# Designing a minibinder against a bacterial endonuclease

The target is a bacterial endonuclease, or possibly one domain of it: MHSYFVYIVSSRSRNLYTGVTNDLERRISQHKRGLVPGFTKHYRIHRLVYYEEFGDVRAAIEREKQVKHWNRQKRLALIEAQNPTWKDLTEFLFPKFKRTD

The starting minibinder is: MTDREQARFVAGQLVTALAQPPPPPGTMARYRALLRRVATSPSLRREFREALREAARVLAELSANPELAGELRRRVVRAGERILREVE

The predicted pose of the binder on its target:
């Protein structure tokens, strides 16, 4: 059985990026280390503020596409329903995750 | 994250269970362990702790009876909703 994640990362100013992955810990580590080129690196978008876990890759891909088409207000509502204080969920989900800064 | 914030996040995850295929058993075990741990906190209201314990029991039943997942998904959602009502 494999896990797939649709996730949202945020900058401190709440610029958002939605992605999908089969290895969320590795992907978040890459974001935090600036190893994902482009928009998220440029704007320092690396705080995990939301995720959904799936056992089916097609369901995860469809959900990512759906969320990416939402406007900002709808994505904010999704995040705030479960994480109203906008905490970085990384250490909650991955307790052994190490931060170096 | 405080214990209250963690319980609220897990409750939200339980509420979304009907919209998706069930998550892997390891994820349910992590949520069950978190709910049980937070339920031991004496600083939390009794009704909130009871809601956490009930959700942990429902997750344990799901783990022990995977063939009942359809029926148990509704109970998982209701258990999450109870936590959200009591998290105050």
């Amino acid at each position: 059985m494999h896990s797939y994640f649709v996730y949202i990362v945020s900058s401190r100013s709440r610029n958002l990026y939605t992605g999908v992955t089969n290895d969320l810990e590795r992907r978040i580590s890459q974001h935090k280390r600036g190893l994902v080129p482009g928009f998220t690196k440029h704007y320092r978008i690396h705080r995990l503020v939301y995720y959904e876990e799936f056992g089916d890759v097609r369901a995860a891909i469809e959900r990512e596409k759906q969320v990416k088409h939402w406007n900002r207000q709808k994505r904010l509502a999704l995040i705030e329903a479960q994480n109203p204080t906008w905490k970085d969920l990384t250490e909650f989900l991955f307790p052994k995750f190490k931060r170096t800064d | 994250m405080t214990d209250r914030e963690q319980a609220r996040f897990v409750a939200g995850q339980l509420v979304t269970a009907l919209a998706q295929p069930p998550p892997p058993p390891g994820t349910m075990a992590r949520y069950r362990a978190l709910l049980r741990r937070v339920a031991t906190s004496p600083s939390l209201r009794r009704e909130f702790r009871e809601a956490l314990r009930e959700a942990a029991r429902v997750l344990a039943e799901l783990s022990a009876n995977p063939e009942l997942a359809g029926e148990l998904r509704r109970r998982v959602v209701r258990a999450g909703e109870r936590i959200l009502r009591e998290v105050e």

Every structure and binding change described here is a computational prediction, not an experimental observation.

## Helix 1 and its neighbouring loop

What does P24E do to the starting design, our first template?

Result: Computed binding goes down. Binder P24 is a loop residue resting against target M1, and with glutamate there the model cannot place the binder reliably. The substitution trades a rigid ring for a flexible acid, whose charge may sit badly near target E53.

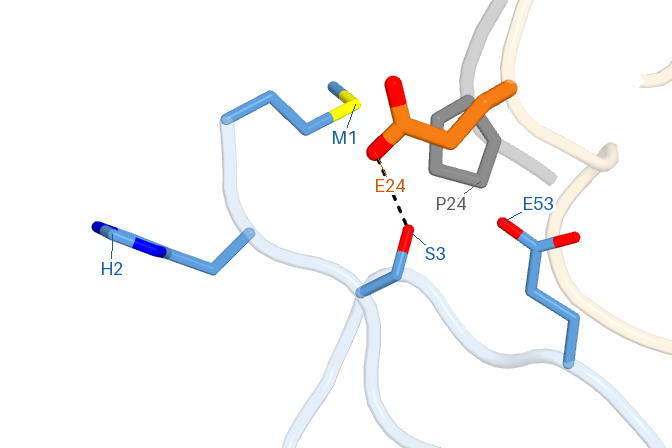
P24E beside target M1, H2, S3 and E53, with the old side chain gray, the new one orange and target residues blue. In every panel, a dashed line is a polar contact in that particular model; the text goes by what most predictions agree on, which may be fewer bonds.

How does G12R, in helix 1, fare?

Result: The modelled interface deteriorates sharply. Binder G12 hydrogen-bonds through its backbone to target Q82, whereas the arginine design has no dependable binding position. Glycine lets a helix approach very closely, probably leaving no room for a long side chain.

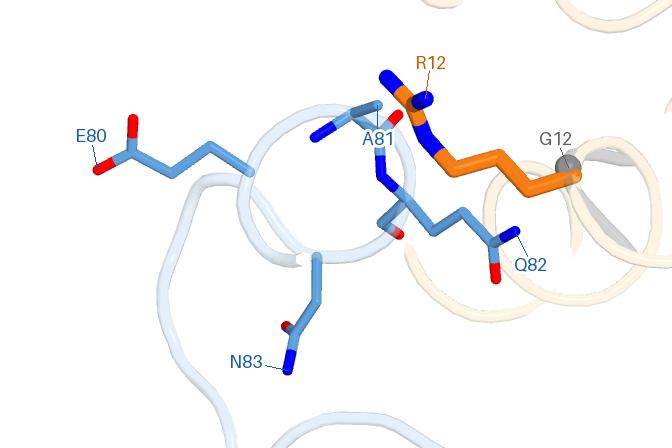
G12R overlaid on the template's pose, near target E80, A81, Q82 and N83.

What happens with E5M and P23V together?

Result: Computed binding falls. In the template, binder E5 hydrogen-bonds to target T85 and lies against K87, while the loop residue P23 only grazes target E53. The new arrangement is uncertain. Methionine cannot replace glutamate's polar bonding, a plausible cost, though P23V may contribute too.

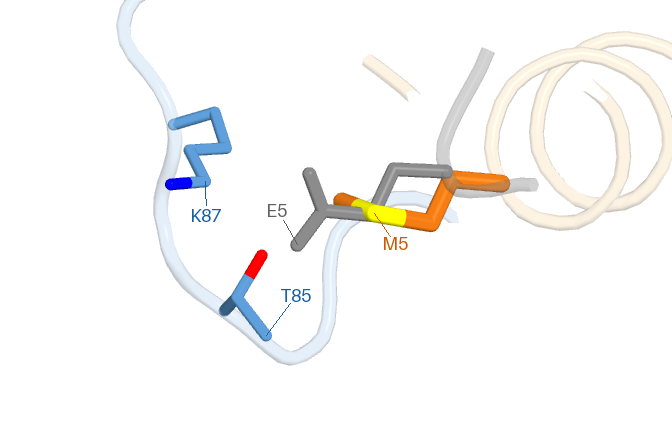
E5M with target T85 and K87.

## Helix 4 and the contacts of helices 1 and 2

Does E81L, in helix 4, make a difference?

Result: Computed binding is essentially unchanged, and the template stays. Neither glutamate nor leucine keeps a lasting contact with the target here, which probably explains why the lost charge matters so little.

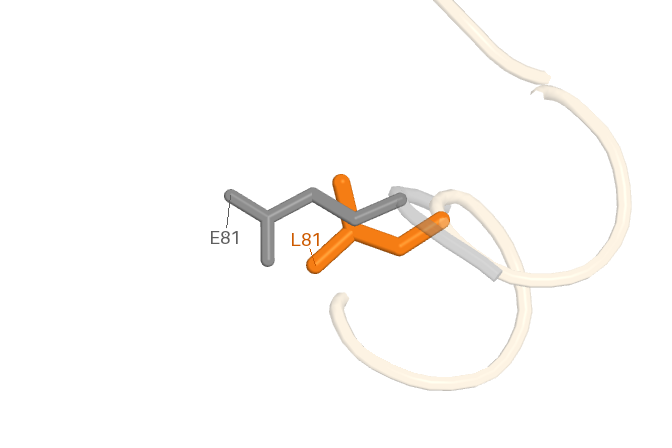
E81L, with no target residue close enough to draw.

What about pairing V10A with T27N?

Result: The modelled interface holds about level, so neither substitution is kept. Shortening binder V10 removes its contact with target F92. In helix 2, N27 touches and hydrogen-bonds to target E53 just as threonine does, and binder R8 gains a hydrogen bond to the backbone of target A81. These changes may be minor, or may cancel.

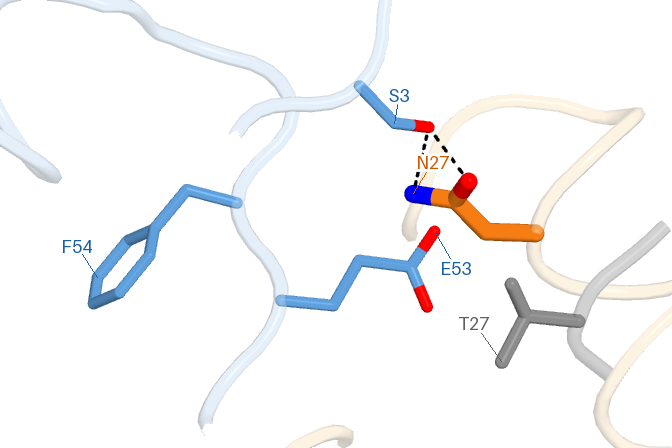
T27N with target S3, E53 and F54.

How does the template respond to Q20R with R30L?

Result: The modelled interface deteriorates. Binder Q20, in the loop, only skims target E52, E53 and F54, while R30 in helix 2 forms a salt bridge with E53. Leucine cannot make that bridge, which may be the cost, but the uncertain pose leaves the effect of the new arginine unknown.

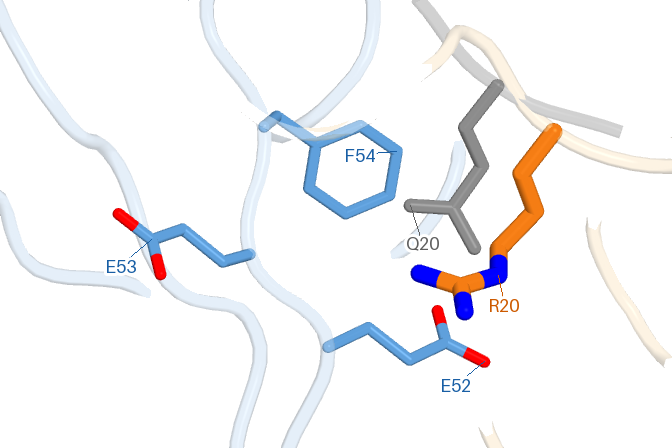
Q20R with target E52, E53 and F54.

## The face of helix 1

What comes of combining E5D and F9Q?

Result: Computed binding drops steeply, and no reliable complex emerges. Binder F9 normally nestles among target Y51, Q82, L89 and F92, a largely hydrophobic patch that glutamine should suit poorly. Aspartate keeps the charge of binder E5 but has less reach toward target T85 and K87. This pair alone cannot separate the two effects.

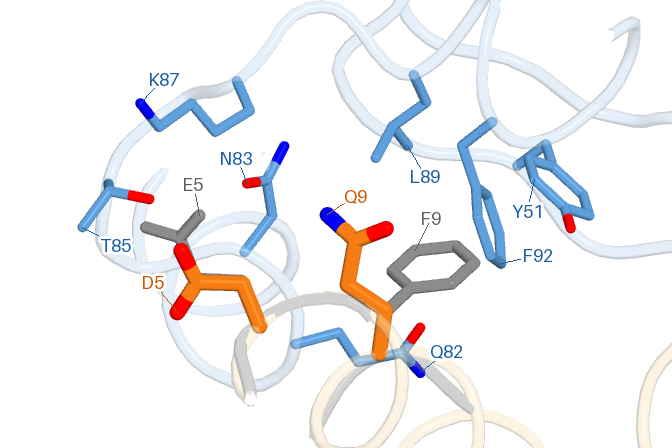
F9Q and E5D overlaid on the template's pose, near target Y51, Q82, N83, T85, K87, L89 and F92.

And F9Q by itself?

Result: Again the modelled interface deteriorates severely, with no settled pose. F9Q is therefore enough for a large loss without E5D. The likely reason is that a polar amide gives up water to sit against target Y51, L89 and F92, without the favorable burial of a nonpolar side chain.

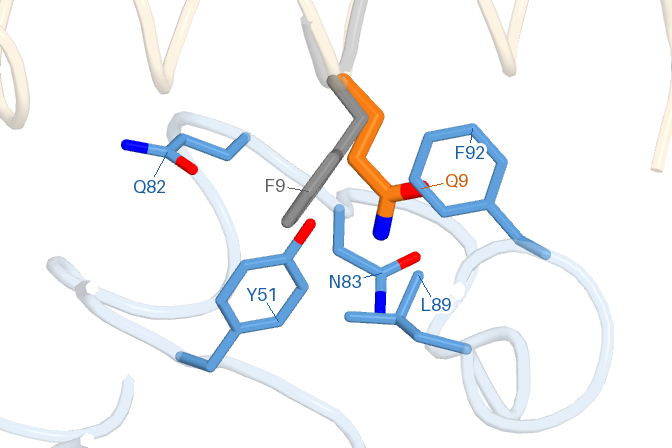
F9Q overlaid on the template's pose, near target Y51, Q82, N83, L89 and F92.

Where do M1V and G12S take the design?

Result: Computed binding goes far down, and the binder's position becomes uncertain. The binder's own M1 lies across target K87, L89 and F92, a span that valine may be too short to cover. Serine might also crowd the close approach of binder G12 to target Q82. Either could be responsible.

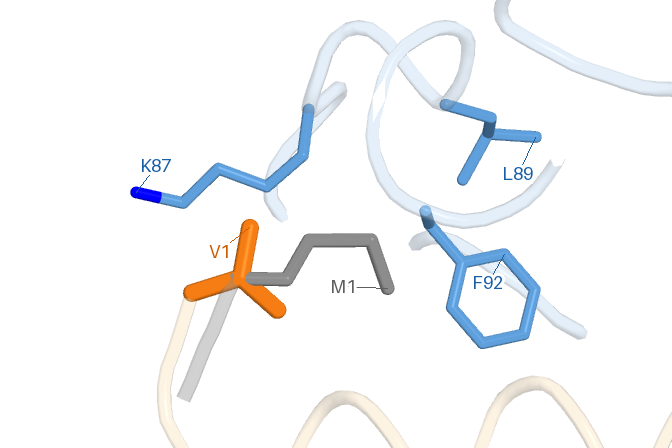
M1V overlaid on the template's pose, near target K87, L89 and F92.

What is the effect of F9V together with T27I?

Result: The modelled interface improves greatly, and this design becomes the template. Binder V9 keeps phenylalanine's contacts with target Y51 and F92 but gives up Q82 and L89. Binder I27 still leans on target E53, without threonine's hydrogen bond. Elsewhere, binder E5 gains a salt bridge with target K87, R8 bonds to the backbone of target A81, and P24 reaches target F54.

Unlike glutamine, valine keeps position 9 nonpolar, and its smaller size may let the binder settle differently. The gain belongs to the pair, however, since neither substitution is tested alone.

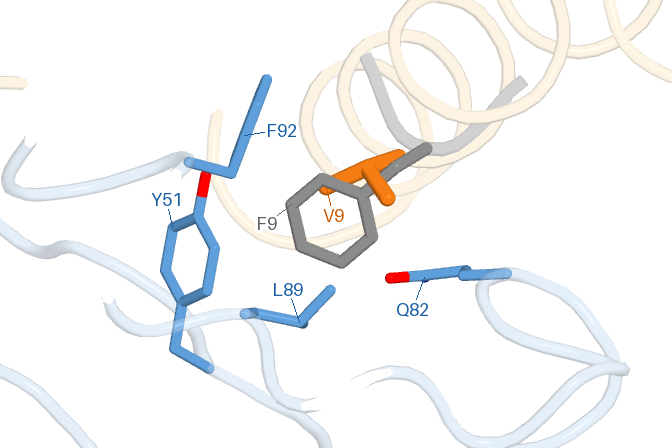
F9V with target Y51, Q82, L89 and F92.

## The N-terminus and helices 1 and 2

How do M1F and R30Q affect this template?

Result: Computed binding declines. Binder F1 meets the same target residues as methionine: K87, L89 and F92. In this template, binder R30 hydrogen-bonds to the backbone of target F92 and L93 and rests against L93, whereas Q30 merely brushes E53 and L93.

Other contacts shift too. Binder V9, I27 and L34 lose touch with target Y51, E53 and F92 respectively, despite gains that include binder Q20 bonding to the backbone of target E53. Losing arginine's reach is a plausible cause, though M1F cannot be cleared.

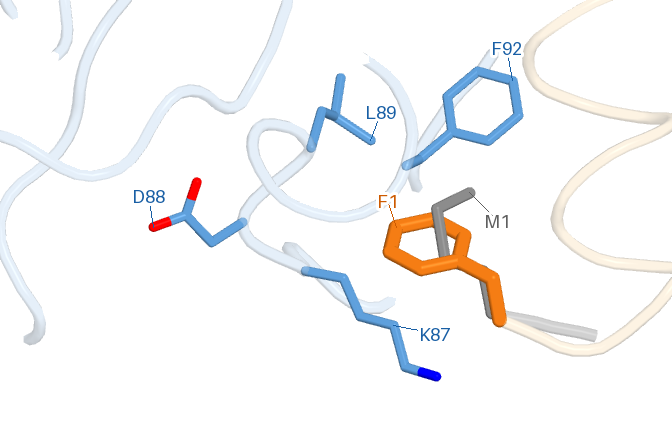
M1F with target K87, D88, L89 and F92.

What follows from G12R plus Q13F?

Result: The modelled interface deteriorates badly, leaving no trustworthy pose. Binder G12 lightly touches target Q82, while Q13 lies against target Y51 and hydrogen-bonds to its backbone and to Q82. Phenylalanine's side chain cannot supply those bonds. But G12R alone causes a large loss in the starting design, so the share due to Q13F is unclear.

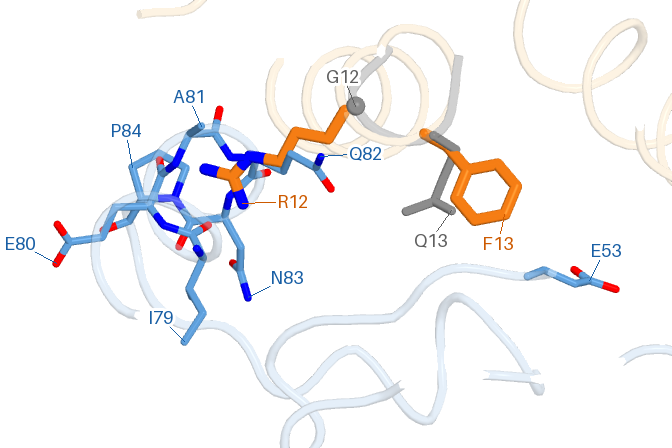
Q13F and G12R overlaid on the template's pose, near target E53, I79, E80, A81, Q82, N83 and P84.

How about E5P with V10I?

Result: Computed binding plunges, and the model finds no convincing placement. Proline removes the acid that links binder position 5 to target T85 and K87, and may distort helix 1. Binder V10 has only a glancing contact with target F92, so isoleucine looks the milder change, although the two are not separated.

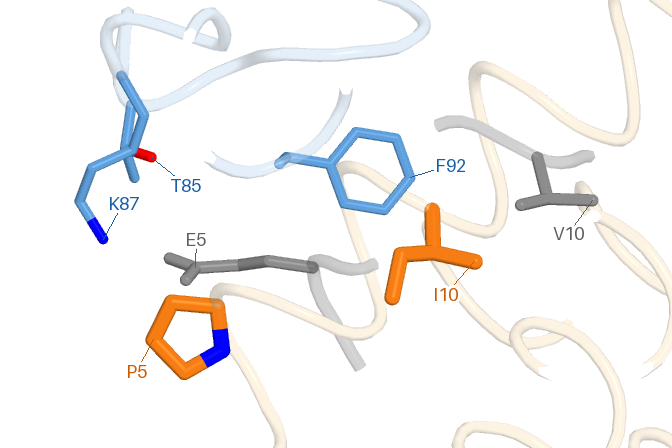
E5P and V10I overlaid on the template's pose, near target T85, K87 and F92.

What happens when E5M is paired with Q13L?

Result: There is a large fall in computed binding, and the pose is unresolved. Both substitutions replace a polar side chain with a greasy one, removing the groups that bond binder E5 to target T85 and K87, and binder Q13 to target Y51 and Q82. Hydrophobic contact apparently cannot compensate at one or both sites.

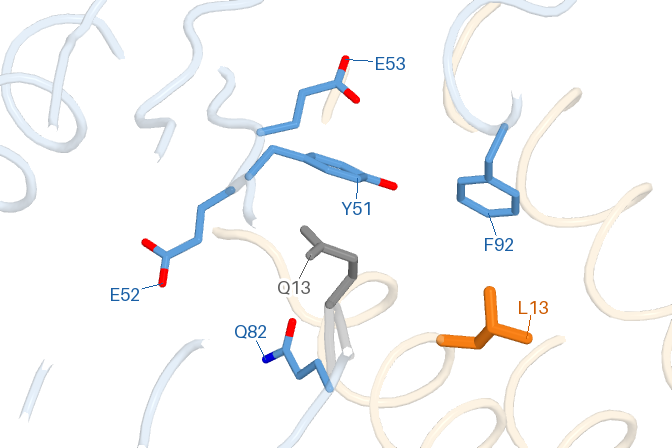
Q13L overlaid on the template's pose, near target Y51, E52, E53, Q82 and F92.

What does E5K do alone?

Result: The modelled interface deteriorates sharply, with no well-defined complex. Binder E5 hydrogen-bonds to target T85 and pairs with the positive charge of K87, which lysine would be expected to repel. This design isolates position 5, and a need for glutamate's charge and reach fits all the substitutions tried there.

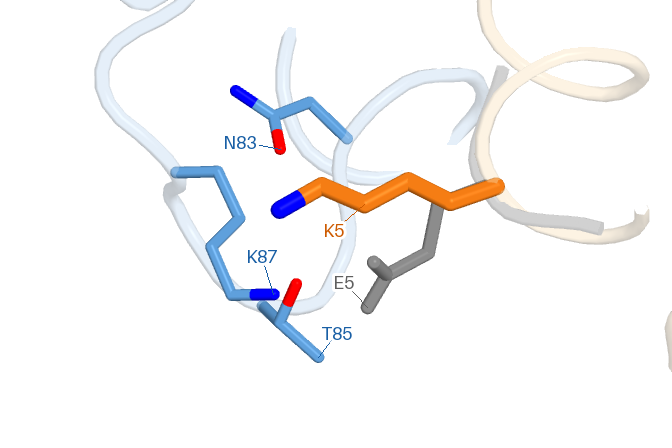
E5K overlaid on the template's pose, near target N83, T85 and K87.

## The loop into helix 2, and helix 3

How does P25I, at the start of helix 2, turn out?

Result: Computed binding goes down a long way, and the binder cannot be placed with confidence. Binder P25 touches only target M1, which hardly explains so large a loss. Proline often suits the first turn of a helix, so its role may be structural.

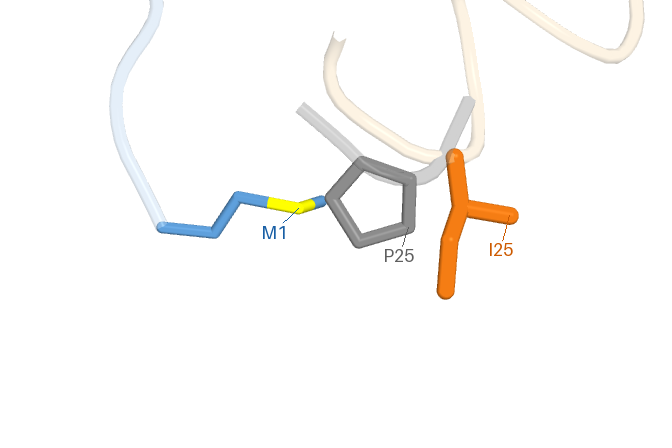
P25I with target M1.

What about P24N, one residue earlier?

Result: Computed binding goes up, and this design is the new template. Binder P24 sits against target S3, E53, F54 and G55, while N24 makes only faint contact with target M1 and G55. These thinner contacts do not explain the gain. Neutral, turn-friendly asparagine may suit the loop without bringing the charge of P24E, though that substitution is tested on a different template.

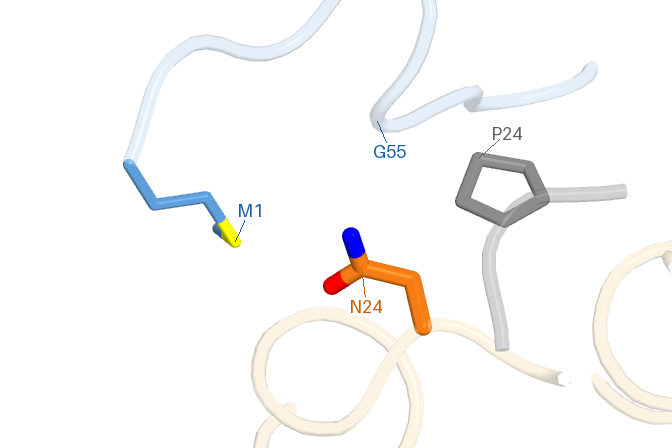
P24N near target M1 and G55, with the old binder overlaid on the new pose.

What do P21S and L59Y do together?

Result: The modelled interface improves, and both substitutions are kept. Binder position 21, in the loop, has no persistent target contact as proline or serine. In helix 3, binder L59 has none either, but Y59 reaches target R63, and binder V10 now rests against target F92. Aromatic rings pair well with arginine, making tyrosine an appealing explanation, although serine could help by reshaping the loop.

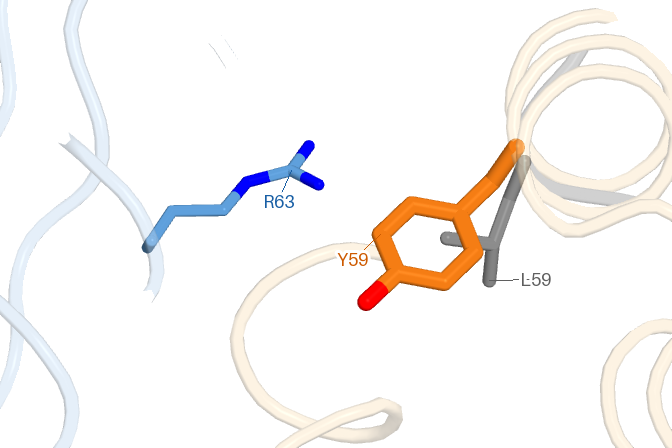
L59Y with target R63.

## The complete interface

The best design carries F9V, P21S, P24N, T27I and L59Y. Its computed binding is far above that of the start, and its interface is predicted with confidence.

Its sequence is: MTDREQARVVAGQLVTALAQSPPNPGIMARYRALLRRVATSPSLRREFREALREAARVYAELSANPELAGELRRRVVRAGERILREVE

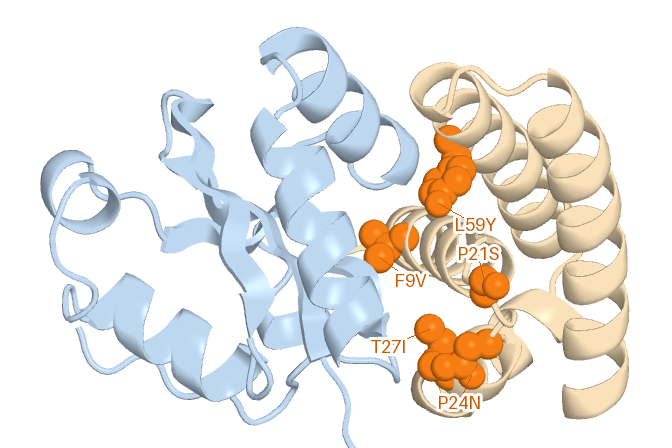
The final complex, with the target pale blue, the binder pale orange and side chains that differ from the start as orange spheres.

## What this target wants

The predictions favor a hydrophobic cluster around target F92, supplied by binder M1, V9, V10, Y31 and L34, with precise polar contacts alongside. Binder E5 provides an acid for target T85 and K87, Q13 an amide for target Y51 and Q82, and R30 a long, basic side chain that finally pairs with target E53. The cases for Q13 and R30 rest on paired substitutions. Glycine at binder position 12 allows a close approach to target Q82.

Nonpolar V9 and I27 are favored as a pair, as are S21 and Y59, along with asparagine at 24 and proline at 25. In helix 3, binder Y59 meets target R63, while V58 and L62 offer nonpolar surface to target W70, K74, A77, L78 and A81.

In the binder, the predictions argue against lysine at 5, glutamine at 9, arginine at 12, glutamate at 24 and isoleucine at 25, each of which lowers computed binding on its own.